Editing a minibinder against a Bacillota FAD-binding protein

The target was an FAD-binding PCMH-type domain-containing protein from Bacillota, possibly a single domain of it.

Target sequence: MELKGFEFVIGSMVTLRELETHPGFCVYTKGAARDSVKDIVGVQFRNLATVGGSLYGRFGFSDVLTFFLALDTQVELYHAGRVSLEEFSGMPKDRDILVRVIVKKHSLACTYLAHRNTRTDFPVLACALSVDEREGKIVVGARPSKAVMWKMTSEEAKKLREGKLTDGEKEAMFERVSGETVLGSNMRASREYREHLLGVLMERGLDALNQEAQGGEQA

Starting binder: HSAAARRRLAERLMVAAALPMMGVLGETEDDGEAERKVRSRLRKAYDQVRDGLTPDERREFRAIIRSGADGDELLRRYLALFERVAA

This is the structural model for those sequences.
Amino acid sequence: MELKGFEFVIGSMVTLRELETHPGFCVYTKGAARDSVKDIVGVQFRNLATVGGSLYGRFGFSDVLTFFLALDTQVELYHAGRVSLEEFSGMPKDRDILVRVIVKKHSLACTYLAHRNTRTDFPVLACALSVDEREGKIVVGARPSKAVMWKMTSEEAKKLREGKLTDGEKEAMFERVSGETVLGSNMRASREYREHLLGVLMERGLDALNQEAQGGEQA
Amino acid sequence: HSAAARRRLAERLMVAAALPMMGVLGETEDDGEAERKVRSRLRKAYDQVRDGLTPDERREFRAIIRSGADGDELLRRYLALFERVAA
């Protein structure tokens, strides 16, 4: 896992344990890289599981997919070359090989939140939020379907970068994202419970980003 | 029952079932088909690894196979067993 100029280059065989402990990437993502993997099963699994495998599978429960969709992420496929992670997530599975993950650096604020019924369970719902100088993103994972990414409006992103997003604006964002996101039921939780959790996680995530922009003045 | 034997068993559990089940769940969109395929992989894995498991671990493995769980929950229960074996 290497920083090359303005991007991180992450080989597909980088383990989840290596990801959660990488100082430079954890600093860049404001701890969200660690938060995204720390509760995945346990340390024995994370010593064997890879970033490439976790993204290639495009699992509904994948914290890794949810997290990386909030970043400026491309994947490099052996035959198809570099494509955005969002595009890759929608592609049918084929025989191509995921070689590496590329994360372009920005002036990033980022947070990762998930609710689990027990500490090492798969997430009931996951939410990654980010804002940089270009755009803001809200990623909803474990729906139980695979993660989906929504972009903030330019005004929402601007206010969030300035630490000025209001409670009314947070509620309006939730109503829009909830109305557009298909949430389902499974043995882990109902659709209705997931909708409630989405509100909780989005509020917490937006508050965290709002406070980060203010340098912790609201603490 | 040595630490090395338990680590080799954990690696076999990862290869025999965990990775194949993740592959099935990633490529199969129909929930019923995914569950059937995951359960099939669990049965094959049990035959491969059962001699290395304790009696309690064998009971837990078989209970996972026989459960009414969906594919995601089958994988989750299997990974919990994996962590205990590998601990």
């Amino acid at each position: 896992m290497e920083l090359k100029g303005f991007e991180f280059v992450i080989g597909s065989m980088v383990t989840l344990r290596e990801l959660e402990t990488h100082p430079g990437f954890c600093v860049y993502t404001k701890g969200a890289a660690r938060d995204s993997v720390k509760d995945i099963v346990g340390v024995q699994f994370r010593n064997l599981a890879t970033v490439g495998g976790s993204l290639y599978g495009r699992f509904g429960f994948s914290d890794v997919l949810t997290f990386f969709l909030a970043l400026d992420t491309q994947v490099e496929l052996y035959h198809a070359g570099r494509v955005s992670l969002e595009e890759f997530s929608g592609m049918p599975k084929d025989r191509d090989i995921l070689v590496r993950v590329i994360v372009k650096k920005h002036s990033l604020a980022c947070t990762y939140l998930a609710h689990r019924n027990t500490r090492t369970d798969f997430p009931v719902l996951a939410c990654a939020l980010s804002v940089d100088e270009r755009e803001g993103k809200i990623v909803v994972g474990a729906r139980p379907s695979k993660a989906v990414m929504w972009k903030m409006t330019s005004e929402e992103a601007k206010k969030l970068r300035e630490g000025k997003l209001t409670d009314g604006e947070k509620e309006a964002m939730f109503e829009r994202v909830s109305g557009e996101t298909v949430l389902g039921s499974n043995m882990r939780a109902s659709r209705e419970y997931r909708e409630h959790l989405l509100g909780v996680l989005m509020e917490r995530g937006l508050d965290a980003l709002n406070q980060e922009a203010q340098g912790g003045e609201q603490a | 029952h040595s630490a090395a034997a338990r680590r080799r068993l954990a690696e076999r559990l990862m290869v025999a079932a965990a990775l194949p089940m993740m592959g099935v769940l990633g490529e199969t969109e129909d929930d019923g088909e995914a569950e059937r395929k995951v359960r099939s992989r669990l049965r094959k894995a049990y035959d491969q690894v059962r001699d290395g498991l304790t009696p309690d671990e064998r009971r837990e493995f078989r209970a996972i196979i026989r459960s009414g769980a969906d594919g995601d929950e089958l994988l989750r229960r299997y990974l919990a067993l994996f962590e205990r074996v590998a601990a």

All structures and effects on binding described here were computed by a structure prediction model, and none was measured at the bench.

The first round made G23M + L25Y in the binder's first helix, where Gly23 grazed the target's Phe59 and Lys93, and Leu25 grazed its Phe61. The variant was predicted to bind much more weakly, so the starting design remained the current lead. The model could not place the variant reliably. Both edits added bulk, which may have crowded this edge of the site.

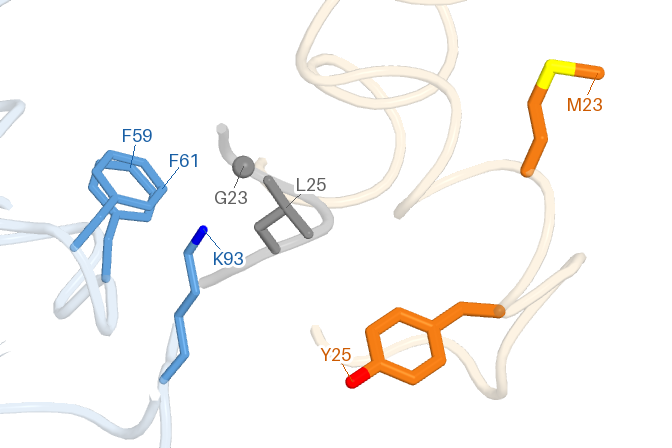
G23M and L25Y are overlaid on the earlier pose near the target's Phe59, Phe61 and Lys93, with old side chains gray, new ones orange and target residues blue. Each close-up shows one of several predicted models, with close polar atoms joined by dashes; some don't hold up in repeat predictions, and the text doesn't count them.

Next came D72L + A86Y in the fourth helix. Asp72 lay at the fringe of the target's Phe61, Phe122, Asn186 and Arg188, while Ala86 rested against its Gln44. Predicted binding was far weaker, with no dependable pose. Leucine removed a negative charge near an arginine, and tyrosine may have been too large for the alanine's place.

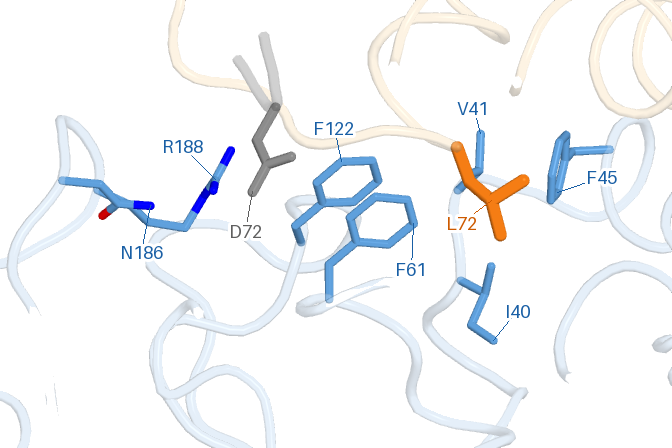
D72L is overlaid on the earlier pose near the target's Phe61, Phe122 and Arg188.

Round three tried E73Q + F82Y on the same helix. Glu73 formed a salt bridge with the target's Arg188 but also sat near its like-charged Asp121, and Phe82 packed against the target's Gln44, Phe45 and Leu48. This pair was predicted to bind much more weakly, and its placement was uncertain. Losing the bridge or pushing a hydroxyl into a largely nonpolar contact could each have been costly.

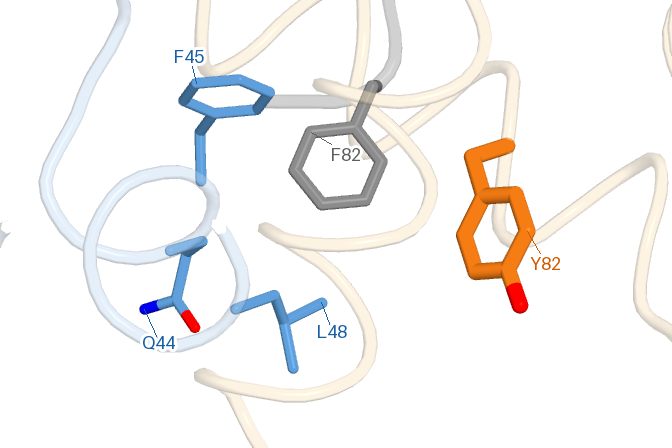
F82Y is overlaid on the earlier pose beside the target's Gln44, Phe45 and Leu48.

D72M + L79V changed the lightly engaged Asp72 along with Leu79, which nestled among the target's Val41, Phe45 and Phe122. The model predicted weaker binding. The pose shifted: Met72 met the target's Asp121, Val79 reached only Val41, and the binder's Glu27 lost its salt bridge to Lys93. The binder's Val15 also replaced its Met14 against Phe45 and Leu48. Valine was probably too short to reach the aromatic rings, though the lost charge may also have mattered.

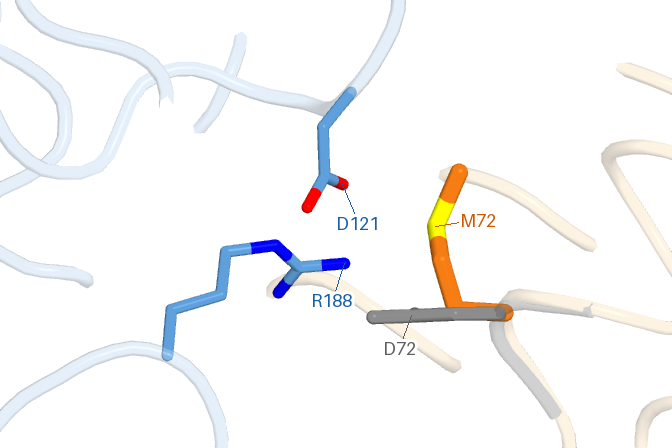
D72M is shown in the new pose, with the old binder overlaid, near the target's Asp121 and Arg188.

In round five, A10L + R66D altered the first and third helices at positions with no lasting target contact. The variant was predicted to bind much more tightly and became the current lead. Neither new residue engaged the target, but the binder's Val15 took over from Met14 on the target's Phe45 and Leu48, and its Arg12 reached Leu48. The edits may have reseated the first helix indirectly, although the same Val15 exchange had appeared in the weaker fourth-round variant.

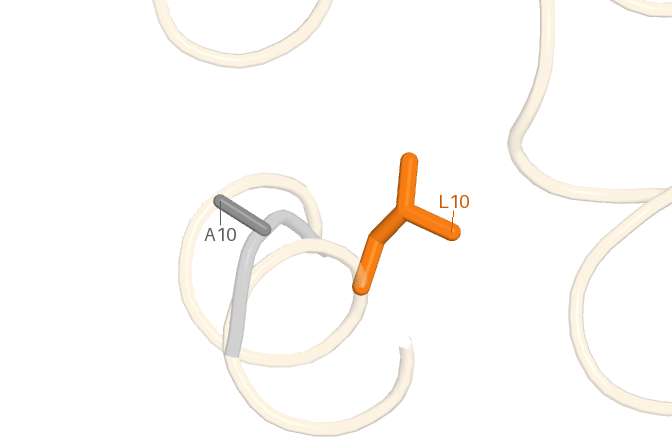
A10L is shown in the new pose, with the old binder overlaid and no target residue close enough to draw.

D70L + D72L + R76H followed. In the current lead, the loop residue Asp70 leaned on the target's Met187, Asp72 now packed on Phe122 and paired with Arg188, and Arg76 paired with Asp121. Much weaker binding was predicted, and no clear pose emerged. Leucine and mostly neutral histidine were poor substitutes for salt-bridge partners, a plausible cause.

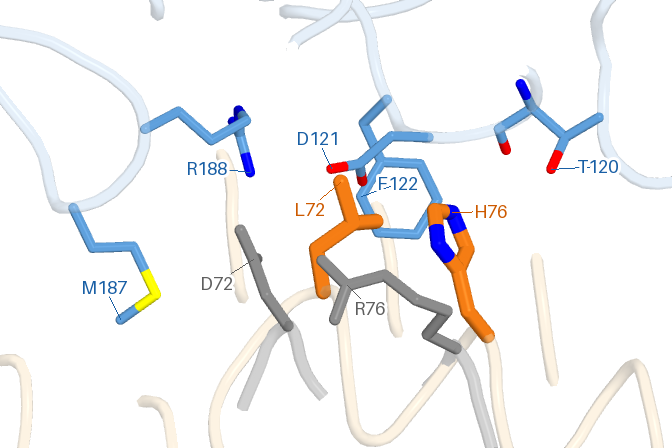
D72L and R76H are overlaid on the earlier pose near the target's Asp121, Phe122 and Arg188.

The seventh round made E27I + E83Y. Glu27, in the first helix, paired with the target's Lys93. Glu83, in the fourth, lay against the target's Val41, Gly42 and Gln44 and hydrogen-bonded to the backbone of Gln44 and Phe45. The variant was predicted to bind far more weakly and could not be positioned with confidence. A carboxylate suits both a lysine and exposed backbone amides, and the replacements probably served neither.

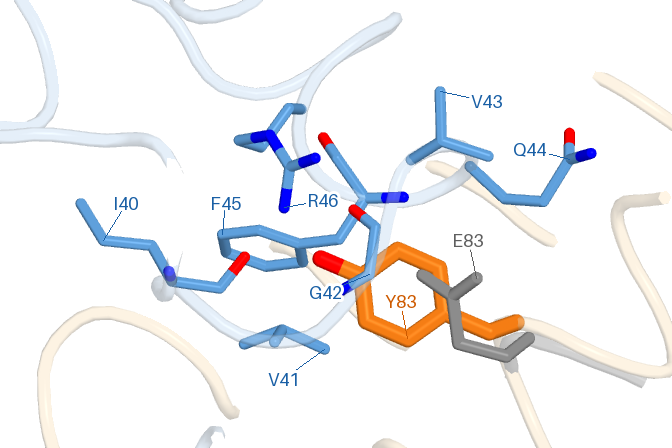
E83Y is overlaid on the earlier pose beside the target's Val41, Gly42, Gln44 and Phe45.

E11L + R76Q replaced the first helix's Glu11, which only brushed the target's Leu48, and Arg76, the partner of its Asp121. Binding was predicted to weaken. Leu11 still only brushed Leu48, and Gln76 held no lasting contact. The binder's Met22 gained the target's Phe122, but its Glu83 lost the backbone hydrogen bonds. The missing salt bridge was a likely contributor.

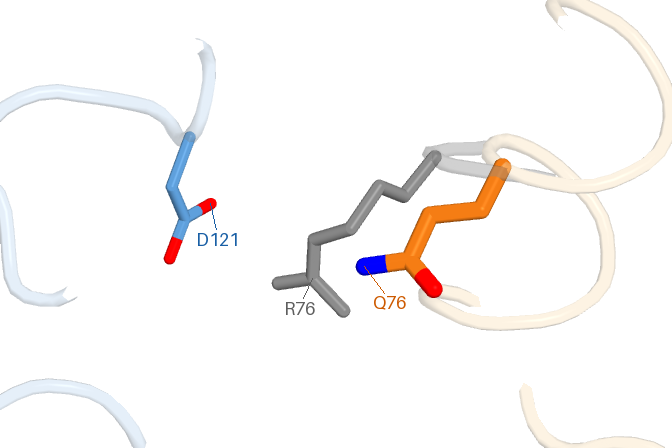
R76Q is shown with the target's Asp121.

Round nine introduced R41K + D47P in the second helix, where neither original residue steadily touched the target. This design was predicted to bind more tightly and took over as the current lead. The new residues also stayed off the target, while the binder's Leu25 gained packing on the target's Phe122. Proline usually disrupts a helix, and the contacts did not establish why this pair helped.

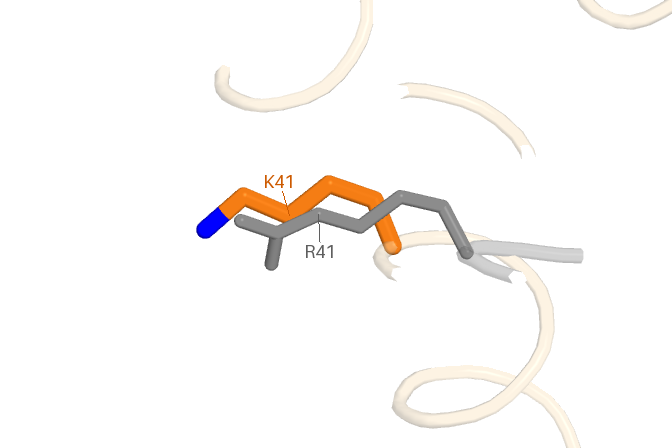
R41K is shown with no target residue close enough to draw.

Then came R8E + P20E + D70N. Arg8 and Pro20, in the first helix, had no regular target contact, and Asp70 rested on the target's Met187. Tighter binding was predicted, and all three edits passed into the current lead. Both glutamates stayed clear of the target, and Asn70 only skimmed Met187. Removing a proline may have steadied the helix, but no variant tested that alone.

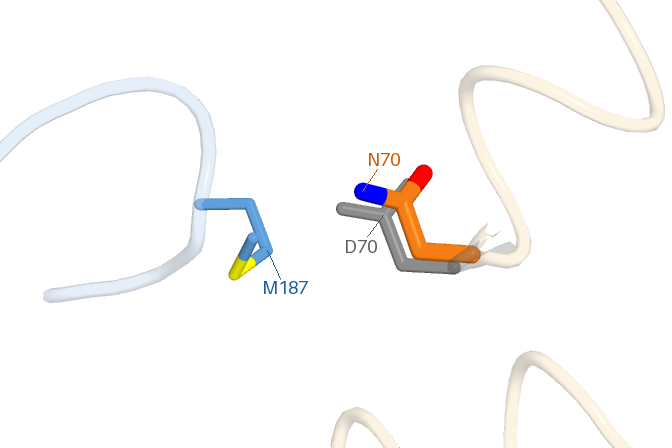
D70N is shown with the target's Met187.

E11I + L79W revisited Glu11, at the edge of the target's Leu48, and Leu79, among its Val41, Phe45 and Phe122. The prediction was for much weaker binding, without a trustworthy pose. Tryptophan may have overfilled a space that valine had underfilled, suggesting that leucine was about the size needed.

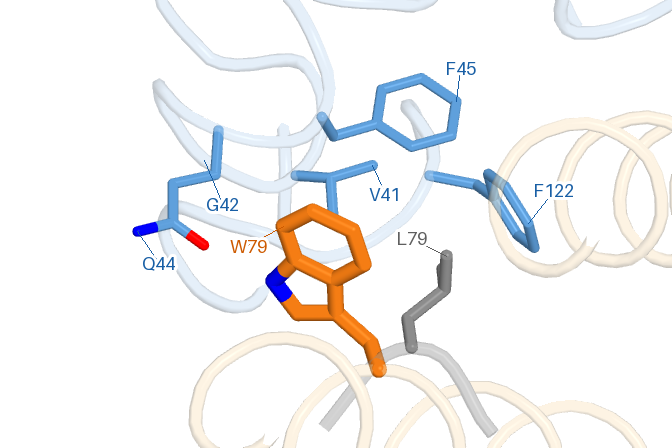
L79W is shown among the target's Val41, Phe45 and Phe122.

Round twelve exchanged acids with D72E + E83D. Asp72 packed on the target's Phe122 and Arg188 and formed a salt bridge with the latter, while Glu83 by now packed only on Val41. The variant was predicted to bind far more weakly. Glu72 kept the bridge and the Phe122 contact, but Asp83 only grazed Val41, Gly42 and Gln44. The binder's Gly26 lost a backbone-to-backbone hydrogen bond with the target's Gly60, and its Asp31 left Met187. With charge unchanged, side-chain length seemed to matter.

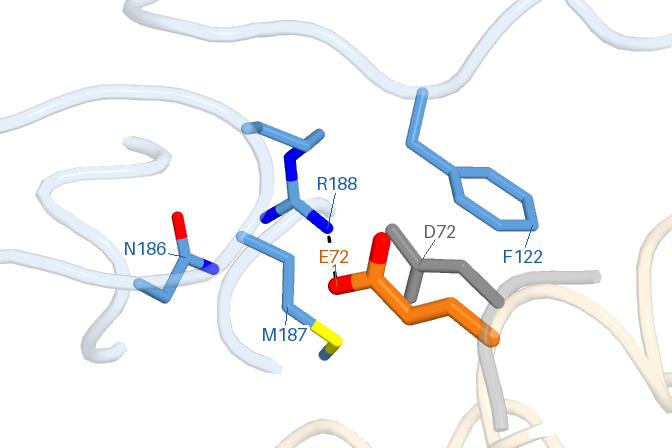
D72E is shown near the target's Phe122 and Arg188.

V15A + M22E altered the first helix, where Val15 packed on the target's Phe45, Leu48 and Ala49, and Met22 on its Phe45, Phe59 and Phe61. Predicted binding dropped steeply, and the model found no convincing pose. Alanine presumably left a gap, while glutamate brought a charge among aromatic rings that could not replace its surrounding water.

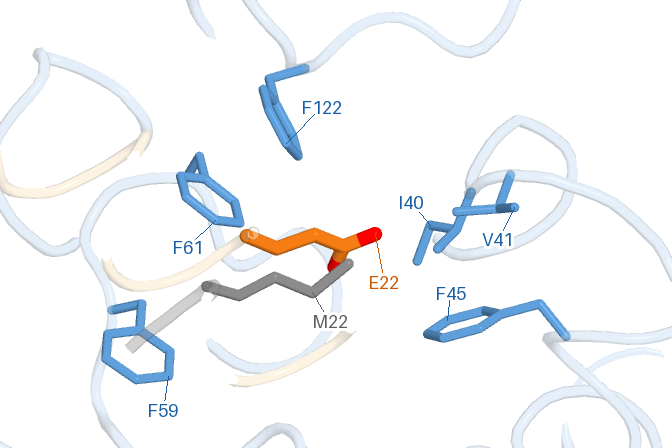
M22E is shown among the target's Phe45, Phe59 and Phe61.

The fourteenth round combined L25I + D31F + N70Y. Leu25 lay on the target's Phe61, Asp31 of the second helix lay on Met187, and Asn70 skimmed that same methionine. The variant was predicted to bind much more weakly. Ile25 kept Phe61, Phe31 moved to Asn186 and Tyr70 packed on Met187. However, the binder's Gly26 lost its bond to Gly60, and its Arg76 came near the target's like-charged Arg188. The added rings may have nudged the binder out of alignment.

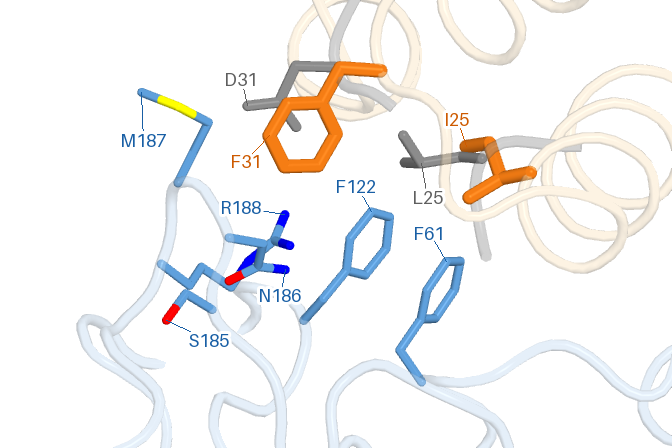
D31F and L25I are shown near the target's Phe61, Asn186 and Met187.

R12K + L79Q + E83N came next. Arg12 rested on the target's Leu48, Leu79 on its Val41, Phe45 and Phe122, and Glu83 on Val41. Far weaker binding was predicted. Lys12 retained Leu48, but Gln79 kept only Val41, Asn83 made just glancing contact, and the binder's Gly26 again lost its bond. A polar amide probably suited the nonpolar surroundings of position 79 poorly.

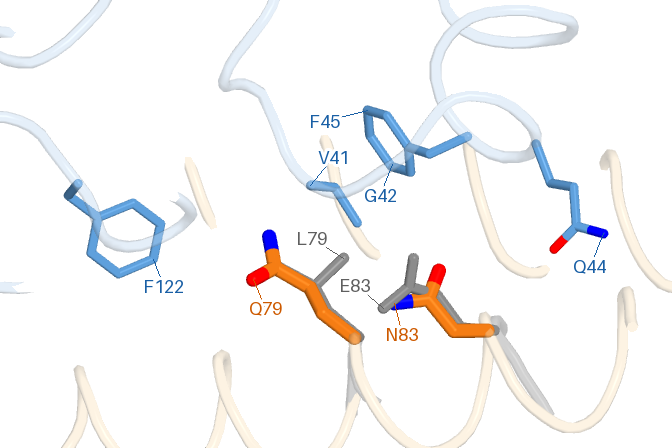
L79Q and E83N are shown near the target's Val41, Gln44, Phe45 and Phe122.

N70I + L75W changed Asn70, at the margin of the target's Met187, and the fourth helix's Leu75, which packed on its Phe122. This variant was predicted to bind much more weakly, with its position unresolved. Tryptophan may not have fitted against Phe122, or branched isoleucine may have strained the loop.

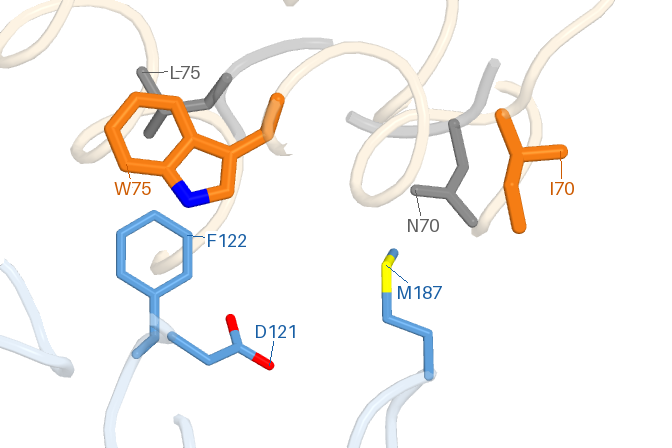
L75W and N70I are shown near the target's Asp121, Phe122 and Met187.

Round seventeen made R12L + E27K + L79E. Arg12 packed on the target's Leu48, Glu27 now only brushed Phe59 and Lys93, and Leu79 sat among Val41, Phe45 and Phe122. Binding was predicted to be far weaker, and no reliable pose was found. Burying an acid at position 79 was a likely penalty, and Lys27 may have repelled the target's Lys93.

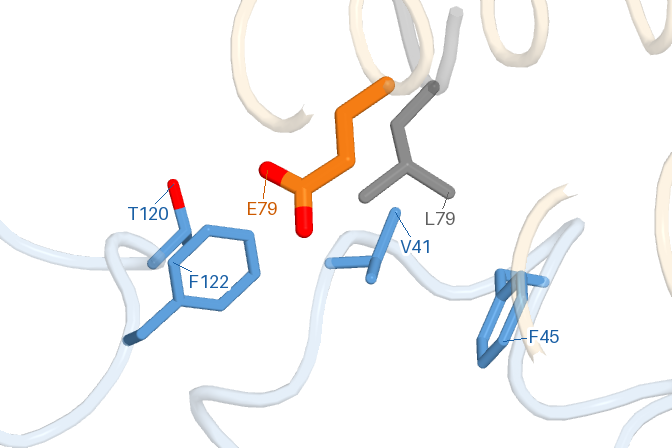
L79E is overlaid on the earlier pose among the target's Val41, Phe45 and Phe122.

K37R + G71A edited the second and fourth helices at positions without steady target contact. The model predicted weaker binding. Arg37 stayed off the target, Ala71 packed on its Met187, and the binder's Glu83 regained backbone hydrogen bonds. Yet the binder's Ala18 left the target's Phe45, Asp72 left Phe122, and Gly26 lost its bond to Gly60. The added methyl group may have tilted the binder.

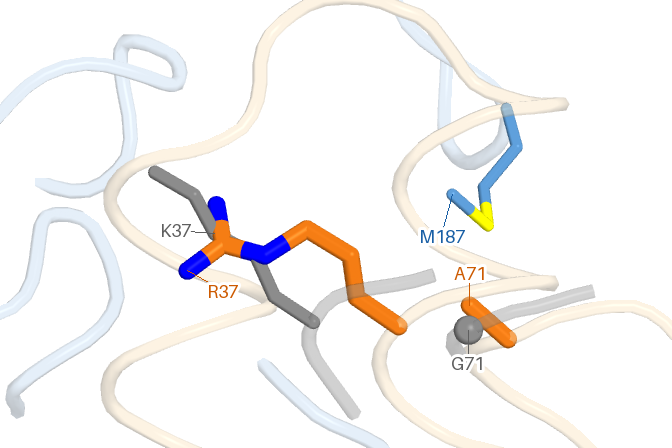
G71A and K37R are shown with the target's Met187.

The best design was therefore the one from round ten, carrying R8E + A10L + P20E + R41K + D47P + R66D + D70N. It had a confidently modelled interface and was predicted to bind much more tightly than the start.

Final binder: HSAAARRELLERLMVAAALEMMGVLGETEDDGEAERKVRSKLRKAYPQVRDGLTPDERREFRAIIDSGANGDELLRRYLALFERVAA

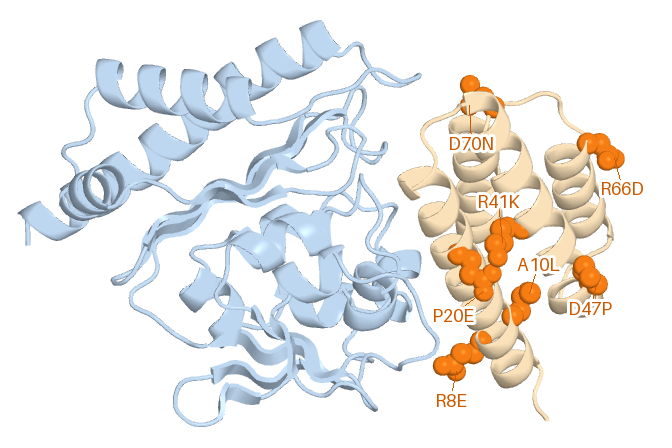
The final complex is shown with the target pale blue, the binder pale orange and side chains that differ from the start as orange spheres.

Because edits always came in groups, individual preferences remained inferences. The predictions favored a closely fitted nonpolar face against the target's Phe45, Leu48, Phe59, Phe61 and Phe122. The binder's first helix supplied Val15, Ala18, Met22 and Leu25, and its fourth supplied Leu75, Leu79 and Phe82. At position 79, every variant with a smaller, larger, polar or charged residue fared worse than with leucine.

Around that core, the predictions favored aspartate at binder position 72 for the target's Arg188, arginine at 76 for its Asp121, and glutamate at 83 beside its Val41. They also favored keeping the backbone bond between the binder's Gly26 and the target's Gly60, which several weaker variants lost. They argued against burying charges, removing salt bridges and adding bulky rings at the interface. The predicted gains all came from rounds that left the core side chains intact and edited positions off the target or at its rim.